# Editing a nanobody against a VapC9 PIN-like protein

A glutamate on one of the target's loops stood out in the starting model, surrounded by arginine, serine, leucine and tyrosine side chains from the nanobody. It belonged to a glutamate-rich face of the VapC9 PIN-like domain-containing protein from a Thermoproteota archaeon. All structures and effects on binding were computed with a model, and none was measured.

Target sequence: MDELEMSRLLVLDSSVLFAIFEKDVPIDLSSIIDLVHPKRLVILSPCVEEIEGKMESGSLRERSIARSIIATIRKLGIDEEECELEVCDEAIISYCRGKRNVVVATLDNELKNRLLKEGIAVIYLRASKKPVLEEPQV

Starting nanobody sequence: EVQLVESGGGLVQAGGSLRLSCAASGSNISLHRMRWYRQAPGKQRELVASISISGLTYYVDSVKGRFTISRDNAENTLYLQMNSLKPEDTAVYYCWDRKVSPGSPAYWGQGTQVTVSS

A model of the two together, with the target as the first chain:
Amino acid sequence: MDELEMSRLLVLDSSVLFAIFEKDVPIDLSSIIDLVHPKRLVILSPCVEEIEGKMESGSLRERSIARSIIATIRKLGIDEEECELEVCDEAIISYCRGKRNVVVATLDNELKNRLLKEGIAVIYLRASKKPVLEEPQV
Amino acid sequence: EVQLVESGGGLVQAGGSLRLSCAASGSNISLHRMRWYRQAPGKQRELVASISISGLTYYVDSVKGRFTISRDNAENTLYLQMNSLKPEDTAVYYCWDRKVSPGSPAYWGQGTQVTVSS
Repeated sequence: MDELEMSRLLVLDSSVLFAIFEKDVPIDLSSIIDLVHPKRLVILSPCVEEIEGKMESGSLRERSIARSIIATIRKLGIDEEECELEVCDEAIISYCRGKRNVVVATLDNELKNRLLKEGIAVIYLRASKKPVLEEPQV
Repeated sequence: EVQLVESGGGLVQAGGSLRLSCAASGSNISLHRMRWYRQAPGKQRELVASISISGLTYYVDSVKGRFTISRDNAENTLYLQMNSLKPEDTAVYYCWDRKVSPGSPAYWGQGTQVTVSS
């Protein structure tokens, strides 16, 4: 089936969520959302488990940040998708493979490069700390 | 060490309801993601629902709006409330617990049979 109409899913890597909530980067989730205008926000189950791991075993600051991320997932209705893979990055690659209507937000350069090679659009930060949507080459 | 015992299966007419239970021992289910799987005759086992440590839930599309996963920490028991049952829900239902880190073996219950007649 050809899907010529843009109705995109925004897939969130845990790394970008931690960076936003730790205020390590000068961006927020709304600026990422506004770059794509997605019909849905998605987080994969292994990425949720990374956040929950910090909630259980992190420092007081890390636990507080992880709780805030979980609360935001609920408040914004970010859909959790189950993936049997155990590692967040691998789950993202597997989930997005073969899909034309997904965009991944991540701060991980290795994950970004792997996604672009798979034909998946990516939001990442340039050196200027500005979020950029990069479409894969045809 | 970890034991998972499912119960609550049975024969039910289409449109009916069942509540499955999974009593856990040797594991605190509030500390792990818990899942329900099912396996129909001649088919591969498939994920039905999961619940994360923080209570985020997932459902396969075929059961959304009909099934509800939950747990009771005081009884260390996982539940699957199954409403509006259809013949295609007929399967052996298994609960699943992965105790700790990636690469660790998962624990499975023995299963409980659910049969939905038209």

Numbering ran sequentially along each chain and followed no antibody scheme. Each variant was built on the baseline, the best design up to that point.

## p.Ile53Asp and p.Tyr58Thr

In the binder's CDR2, Ile53 rested against target Glu52, and Tyr58 lay over target Glu81 and Glu82. Replacing them with aspartate and threonine brought a large predicted loss.

The variant could not be placed reliably on the target. Aspartate may have been repelled by Glu52, and threonine offered far less surface than an aromatic ring, but the two effects could not be separated.

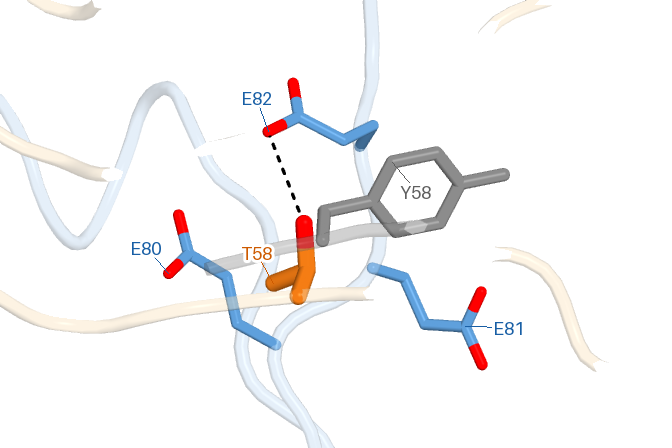
The p.Tyr58Thr edit near target Glu80, Glu81 and Glu82, with the old side chain in gray, the new one in orange and target residues in blue. These views use one predicted model apiece and draw its polar contacts as dashes; a bond that most other predictions lack is treated as absent in the text.

## p.Tyr58Trp

Binder Tyr58, lying over target Glu81 and Glu82, became tryptophan. The modelled interaction got stronger, and this variant became the baseline.

Trp58 touched the same glutamates. Its broader ring probably covered more of their nonpolar atoms, since even an acidic residue has methylene groups to pack against.

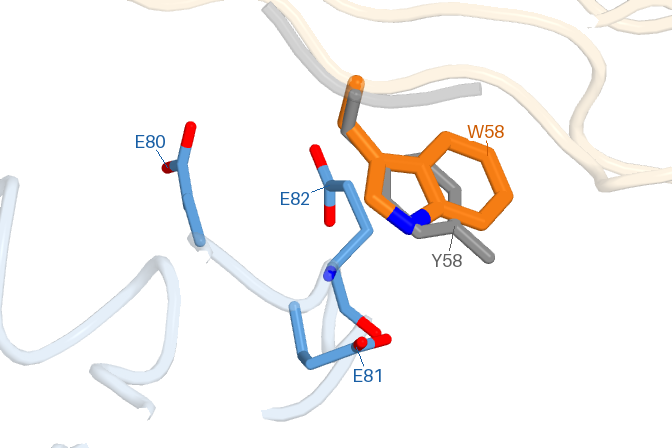
The p.Tyr58Trp edit beside target Glu80, Glu81 and Glu82.

## p.Arg33Thr and p.Gly55Gln

Arg33 in the binder's CDR1 touched target Ser45 and formed salt bridges with Glu49, Glu80 and Glu82, while binder Gly55 grazed target Arg74. With threonine and glutamine in their places, the variant was predicted to bind far more weakly.

No dependable binding geometry emerged. Removing a positive charge from a cluster of carboxylates was a likely cause, although the glutamine may also have contributed.

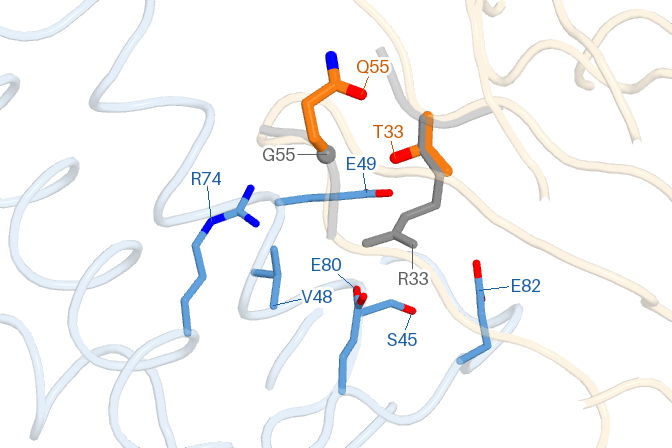
The p.Arg33Thr and p.Gly55Gln edits overlaid on the baseline pose, with target Glu49, Arg74, Glu80 and Glu82.

## p.Arg33Pro and p.Arg98Leu

Proline replaced binder Arg33, the partner of target Ser45, Glu49, Glu80 and Glu82. In CDR3, leucine replaced Arg98, which also paired with target Glu49. Together the edits were predicted to be very harmful.

The binder's position became uncertain. Neither replacement could offset the site's negative charge, and proline may additionally have strained the backbone.

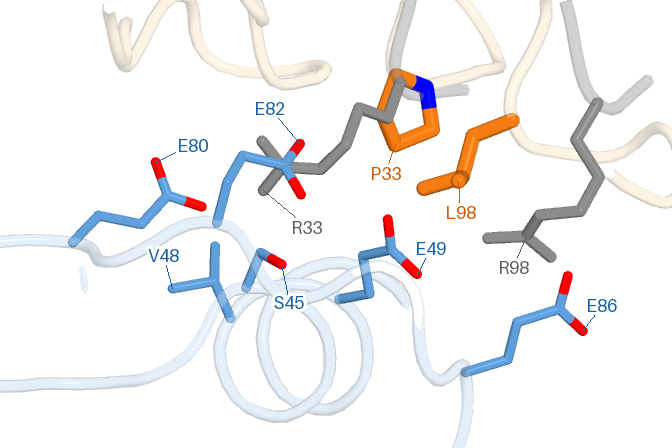
The p.Arg33Pro and p.Arg98Leu edits overlaid on the baseline pose, with target Glu49, Glu80, Glu82 and Glu86.

## p.Leu56Tyr

Leu56 in CDR2 nestled against Val48, Ile73 and Arg74 on the target's helices. A tyrosine there underperformed by a wide margin in silico.

Tyr56 touched Arg74 and Glu80 and hydrogen-bonded to the Glu80 backbone, but it left Val48 and Ile73. Binder Ser54 lost its packing on target Glu52 and its backbone hydrogen bond to Arg74, while binder Arg33 gained packing on target Glu49. The ring apparently fitted the small hydrophobic patch poorly, and a new hydrogen bond did not compensate.

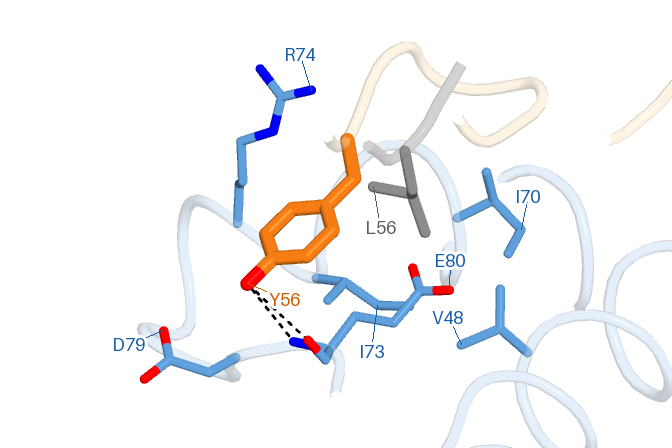
The p.Leu56Tyr edit among target Val48, Ile73, Arg74 and Glu80.

## p.Ser54Ala and p.Ser104Ala

Two binder serines became alanine. Ser54 in CDR2 had packed against target Glu52 and hydrogen-bonded to it, with backbone hydrogen bonds to Glu52 and Arg74 as well; Ser104 in CDR3 had no lasting target contact. The result was a predicted gain, and both edits were carried forward.

Ala54 lost the hydroxyl's bond, kept the other contacts and added packing on target Ile70. Elsewhere, binder Leu31 met target Glu56, and binder Val100 met target Glu49. Ala104 stayed out of steady contact. A methyl group plausibly suited Ile70 better than a hydroxyl, though neither edit was tested alone.

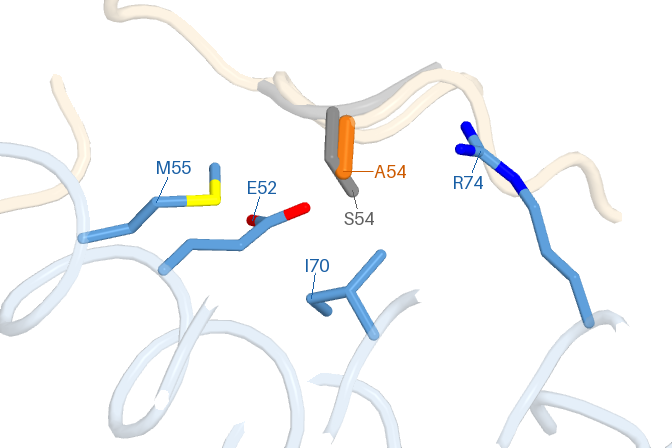
The p.Ser54Ala edit near target Glu52, Met55, Ile70 and Arg74.

## p.Leu56Asp

Binder Leu56, now resting on target Val48 and Ile73, was changed to aspartate. The modelled interaction became much weaker.

The complex had no trustworthy arrangement. Burying a carboxylate against nonpolar side chains is costly, and nearby target Glu80 may have added repulsion.

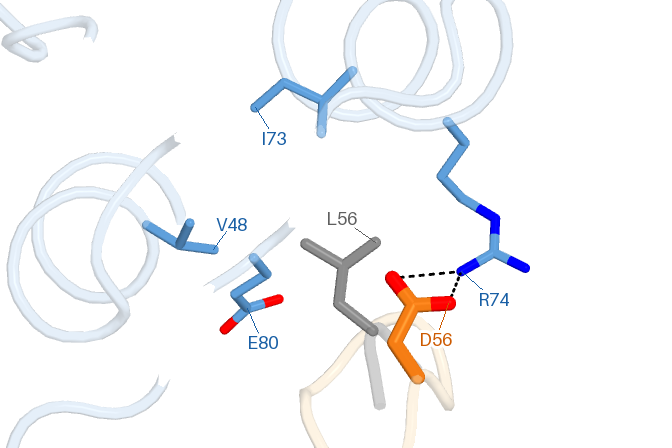
The p.Leu56Asp edit with target Val48, Ile73, Arg74 and Glu80.

## p.Ile53Val and p.Val100Ile

Binder Ile53, which met target Glu52 through packing and a backbone hydrogen bond, was shortened to valine. Val100 in CDR3, against target Glu49, was lengthened to isoleucine. The pair outperformed the baseline in silico and replaced it.

Val53 preserved the contacts with Glu52, while Ile100 reached Glu52 in addition to Glu49. That extra reach was a plausible source of the gain, but the trimming at position 53 could have mattered too.

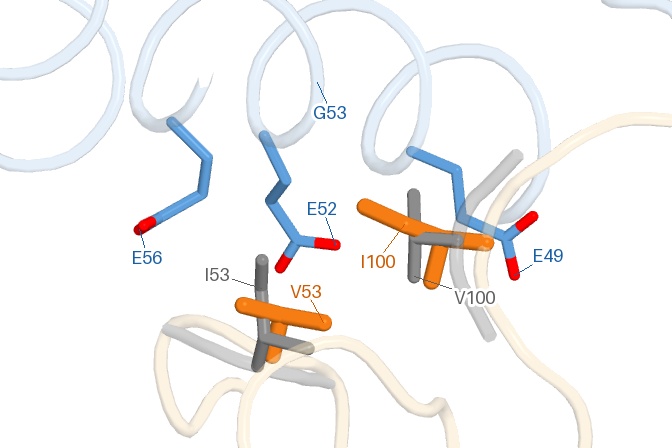
The p.Ile53Val and p.Val100Ile edits beside target Glu49, Glu52, Gly53 and Glu56.

## p.Ile100Glu

Glutamate replaced binder Ile100, which spanned target Glu49 and Glu52. This variant was predicted to bind more weakly.

Glu100 held no persistent contact, probably because the acidic helix repelled it. Packing also lapsed between binder Leu31, Arg33 and Arg98 and target Glu56, Glu82 and Glu86, respectively.

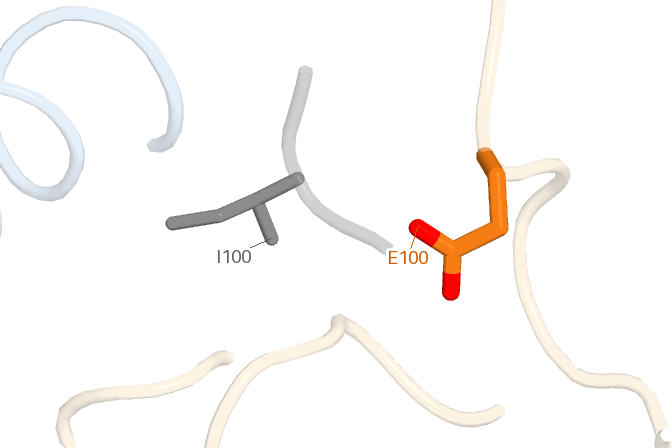
The p.Ile100Glu edit, with the old binder overlaid on the new pose and no target residue near enough to draw.

## p.Arg33Ser and p.Gly55Thr

Binder Arg33 bridged to target Glu49, Glu80 and Glu82 and leaned on Glu82, while binder Gly55 just brushed target Arg74. Changing them to serine and threonine produced a large predicted loss.

The model settled on no clear placement. Every variant lacking Arg33 had behaved this way, which suggested a need for its charge and reach, although each also carried a second edit.

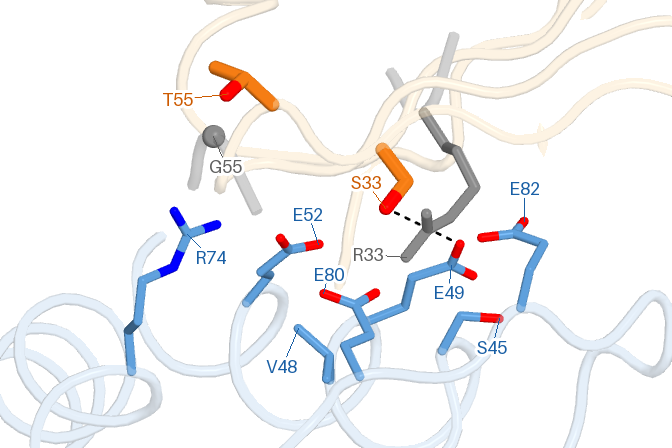
The p.Arg33Ser and p.Gly55Thr edits near target Glu49, Arg74, Glu80 and Glu82.

## p.Arg98Tyr and p.Pro102Gly

In CDR3, Arg98 formed salt bridges with target Glu49 and Glu86 and lay against Glu86, which binder Pro102 only skimmed. Tyrosine and glycine at these positions were predicted to be strongly harmful.

Tyr98 packed against Glu49 with no ion pairing, and Gly102 remained marginal. Binder Leu31, Val53 and Ile100 lost packing on target Glu56, Glu52 and Glu49, respectively. The missing charge seemed the likeliest cause, perhaps compounded by a more flexible loop.

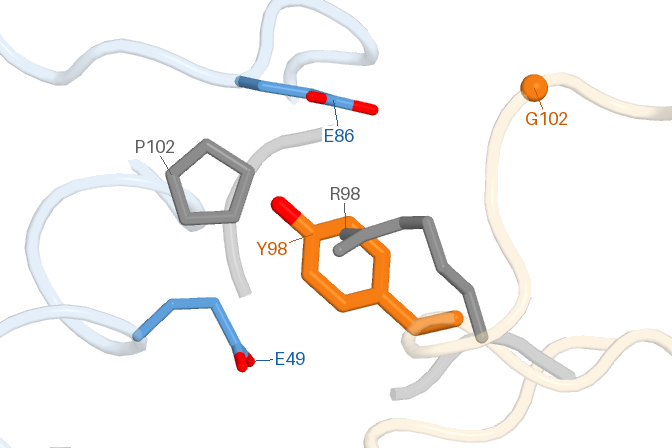
The p.Arg98Tyr and p.Pro102Gly edits with target Glu49 and Glu86.

## p.Arg98His

Binder Arg98, paired with target Glu49 and Glu86, was changed on its own to histidine. The variant underperformed heavily in silico.

His98 scarcely reached Glu49. Binder Lys99 picked up a salt bridge with Glu86, but Leu31 and Ile100 lost their packing on the target helix. Shorter and mostly uncharged at neutral pH, histidine apparently could not link the glutamates as arginine had.

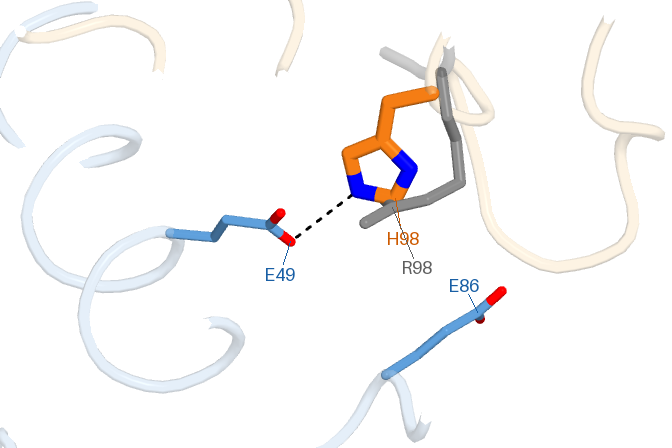
The p.Arg98His edit near target Glu49 and Glu86.

## p.Leu31Arg and p.Ser50Asn

Leu31 in CDR1 touched target Glu56, and Ser50 in CDR2 sat against target Glu82 and hydrogen-bonded to it. With arginine and asparagine substituted, the modelled interaction got far weaker.

Arg31 kept the packing and added a salt bridge to Glu56, and Asn50 retained the serine's contacts. However, binder Arg98 lost its hold on target Glu86, and the packing of binder Arg33 shifted from Glu82 to Glu49. The larger side chains may have displaced these arginines, at a cost that the new ion pair did not repay.

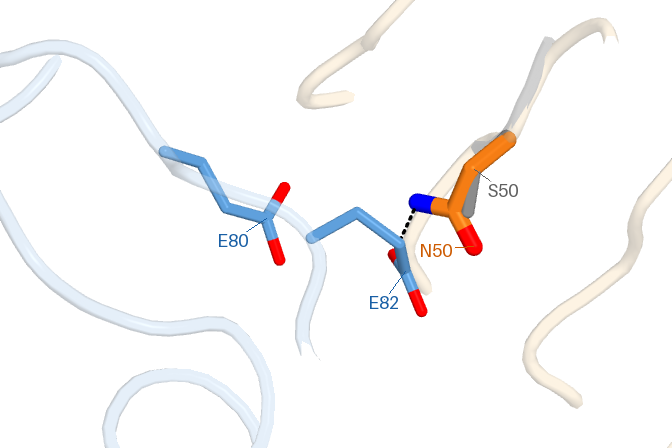
The p.Ser50Asn edit beside target Glu80 and Glu82.

## p.Leu31Tyr and p.Ser52Thr

Binder Leu31, against target Glu56, became tyrosine, and Ser52 in CDR2, hydrogen-bonded to target Glu52, became threonine. A large predicted loss followed.

The binding mode was too uncertain to assign contacts. Either the ring or the added methyl group could have crowded the target helix.

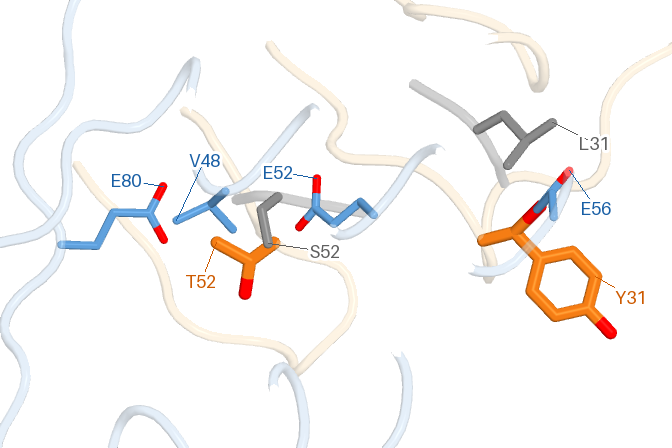
The p.Leu31Tyr and p.Ser52Thr edits with target Val48, Glu52, Glu56 and Glu80.

## p.Leu56Val and p.Thr57Tyr

Binder Leu56 contacted target Val48, Ile73 and Arg74, while its neighbor Thr57 lightly touched target Glu80. The variant bearing valine and tyrosine was predicted to bind much more weakly.

Val56 packed only against Glu80, Tyr57 remained peripheral, and binder Arg33 traded packing on target Glu82 for Glu49. Valine was probably too short for the hydrophobic patch, though a cost from Tyr57 could not be excluded.

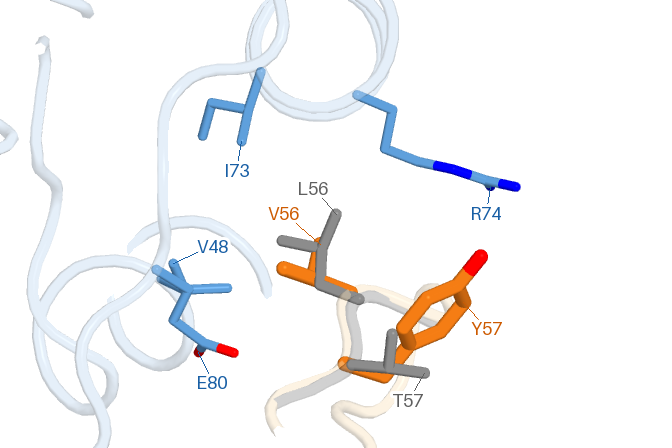
The p.Leu56Val and p.Thr57Tyr edits near target Val48, Ile73, Arg74 and Glu80.

## p.Leu31Lys

Lysine replaced binder Leu31, which rested on target Glu56. The edit was predicted to be harmful.

Lys31 formed a salt bridge with Glu56 in place of the packing, and binder Ile100 came away from target Glu49 and Glu52. As in the arginine variant, a new ion pair here coincided with losses elsewhere, which may have outweighed it.

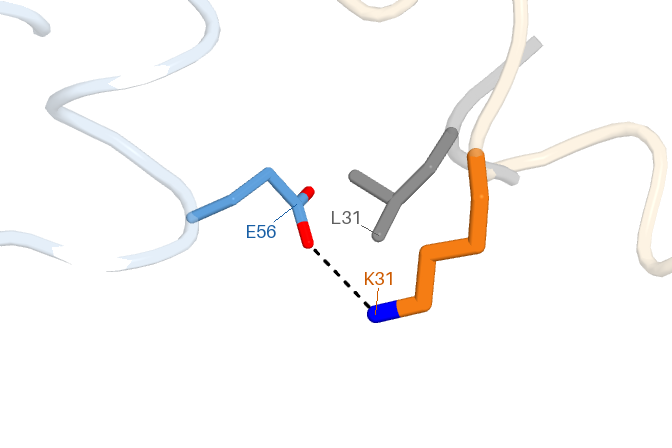
The p.Leu31Lys edit beside target Glu56.

## The resulting design

The best design carried p.Ile53Val, p.Ser54Ala, p.Tyr58Trp, p.Val100Ile and p.Ser104Ala. It far outperformed the starting nanobody in silico, and its interface was predicted with confidence.

Final nanobody sequence: EVQLVESGGGLVQAGGSLRLSCAASGSNISLHRMRWYRQAPGKQRELVASISVAGLTWYVDSVKGRFTISRDNAENTLYLQMNSLKPEDTAVYYCWDRKISPGAPAYWGQGTQVTVSS

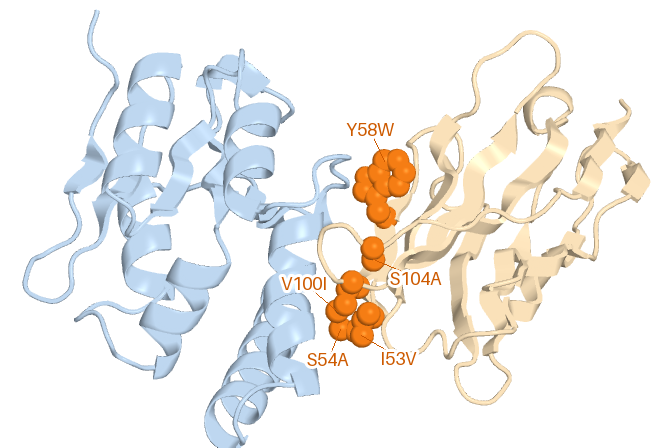
The whole final complex, with the target in pale blue, the binder in pale orange and side chains that differ from the start as orange spheres.

## What the predictions favored

The predictions favored long, positively charged side chains facing the target's clustered glutamates: binder Arg33 toward Glu49, Glu80 and Glu82, and binder Arg98 toward Glu49 and Glu86. Only Arg98 was tested alone. Binder Arg35, which was never edited, also paired with target Glu82, and small serines at binder positions 50 and 52 supplied hydrogen bonds to target Glu82 and Glu52.

Around these polar contacts, closely fitted nonpolar side chains fared best. These were binder Leu56 on target Val48 and Ile73, Trp58 over target Glu82, Ala54 beside target Ile70, and Leu31, Val53 and Ile100 along the target's acidic helix.

The changes to avoid, by these predictions, were removing Arg33 or Arg98, placing acidic residues at binder positions 56 or 100 and possibly 53, and changing the size of Leu56. Enlarging Ser50, Ser52 or Gly55 was suspect, though tried only alongside other edits. Extra positive charge at binder position 31 was also disfavored: even on this acidic target, keeping the existing contacts appeared to count for more than adding a salt bridge.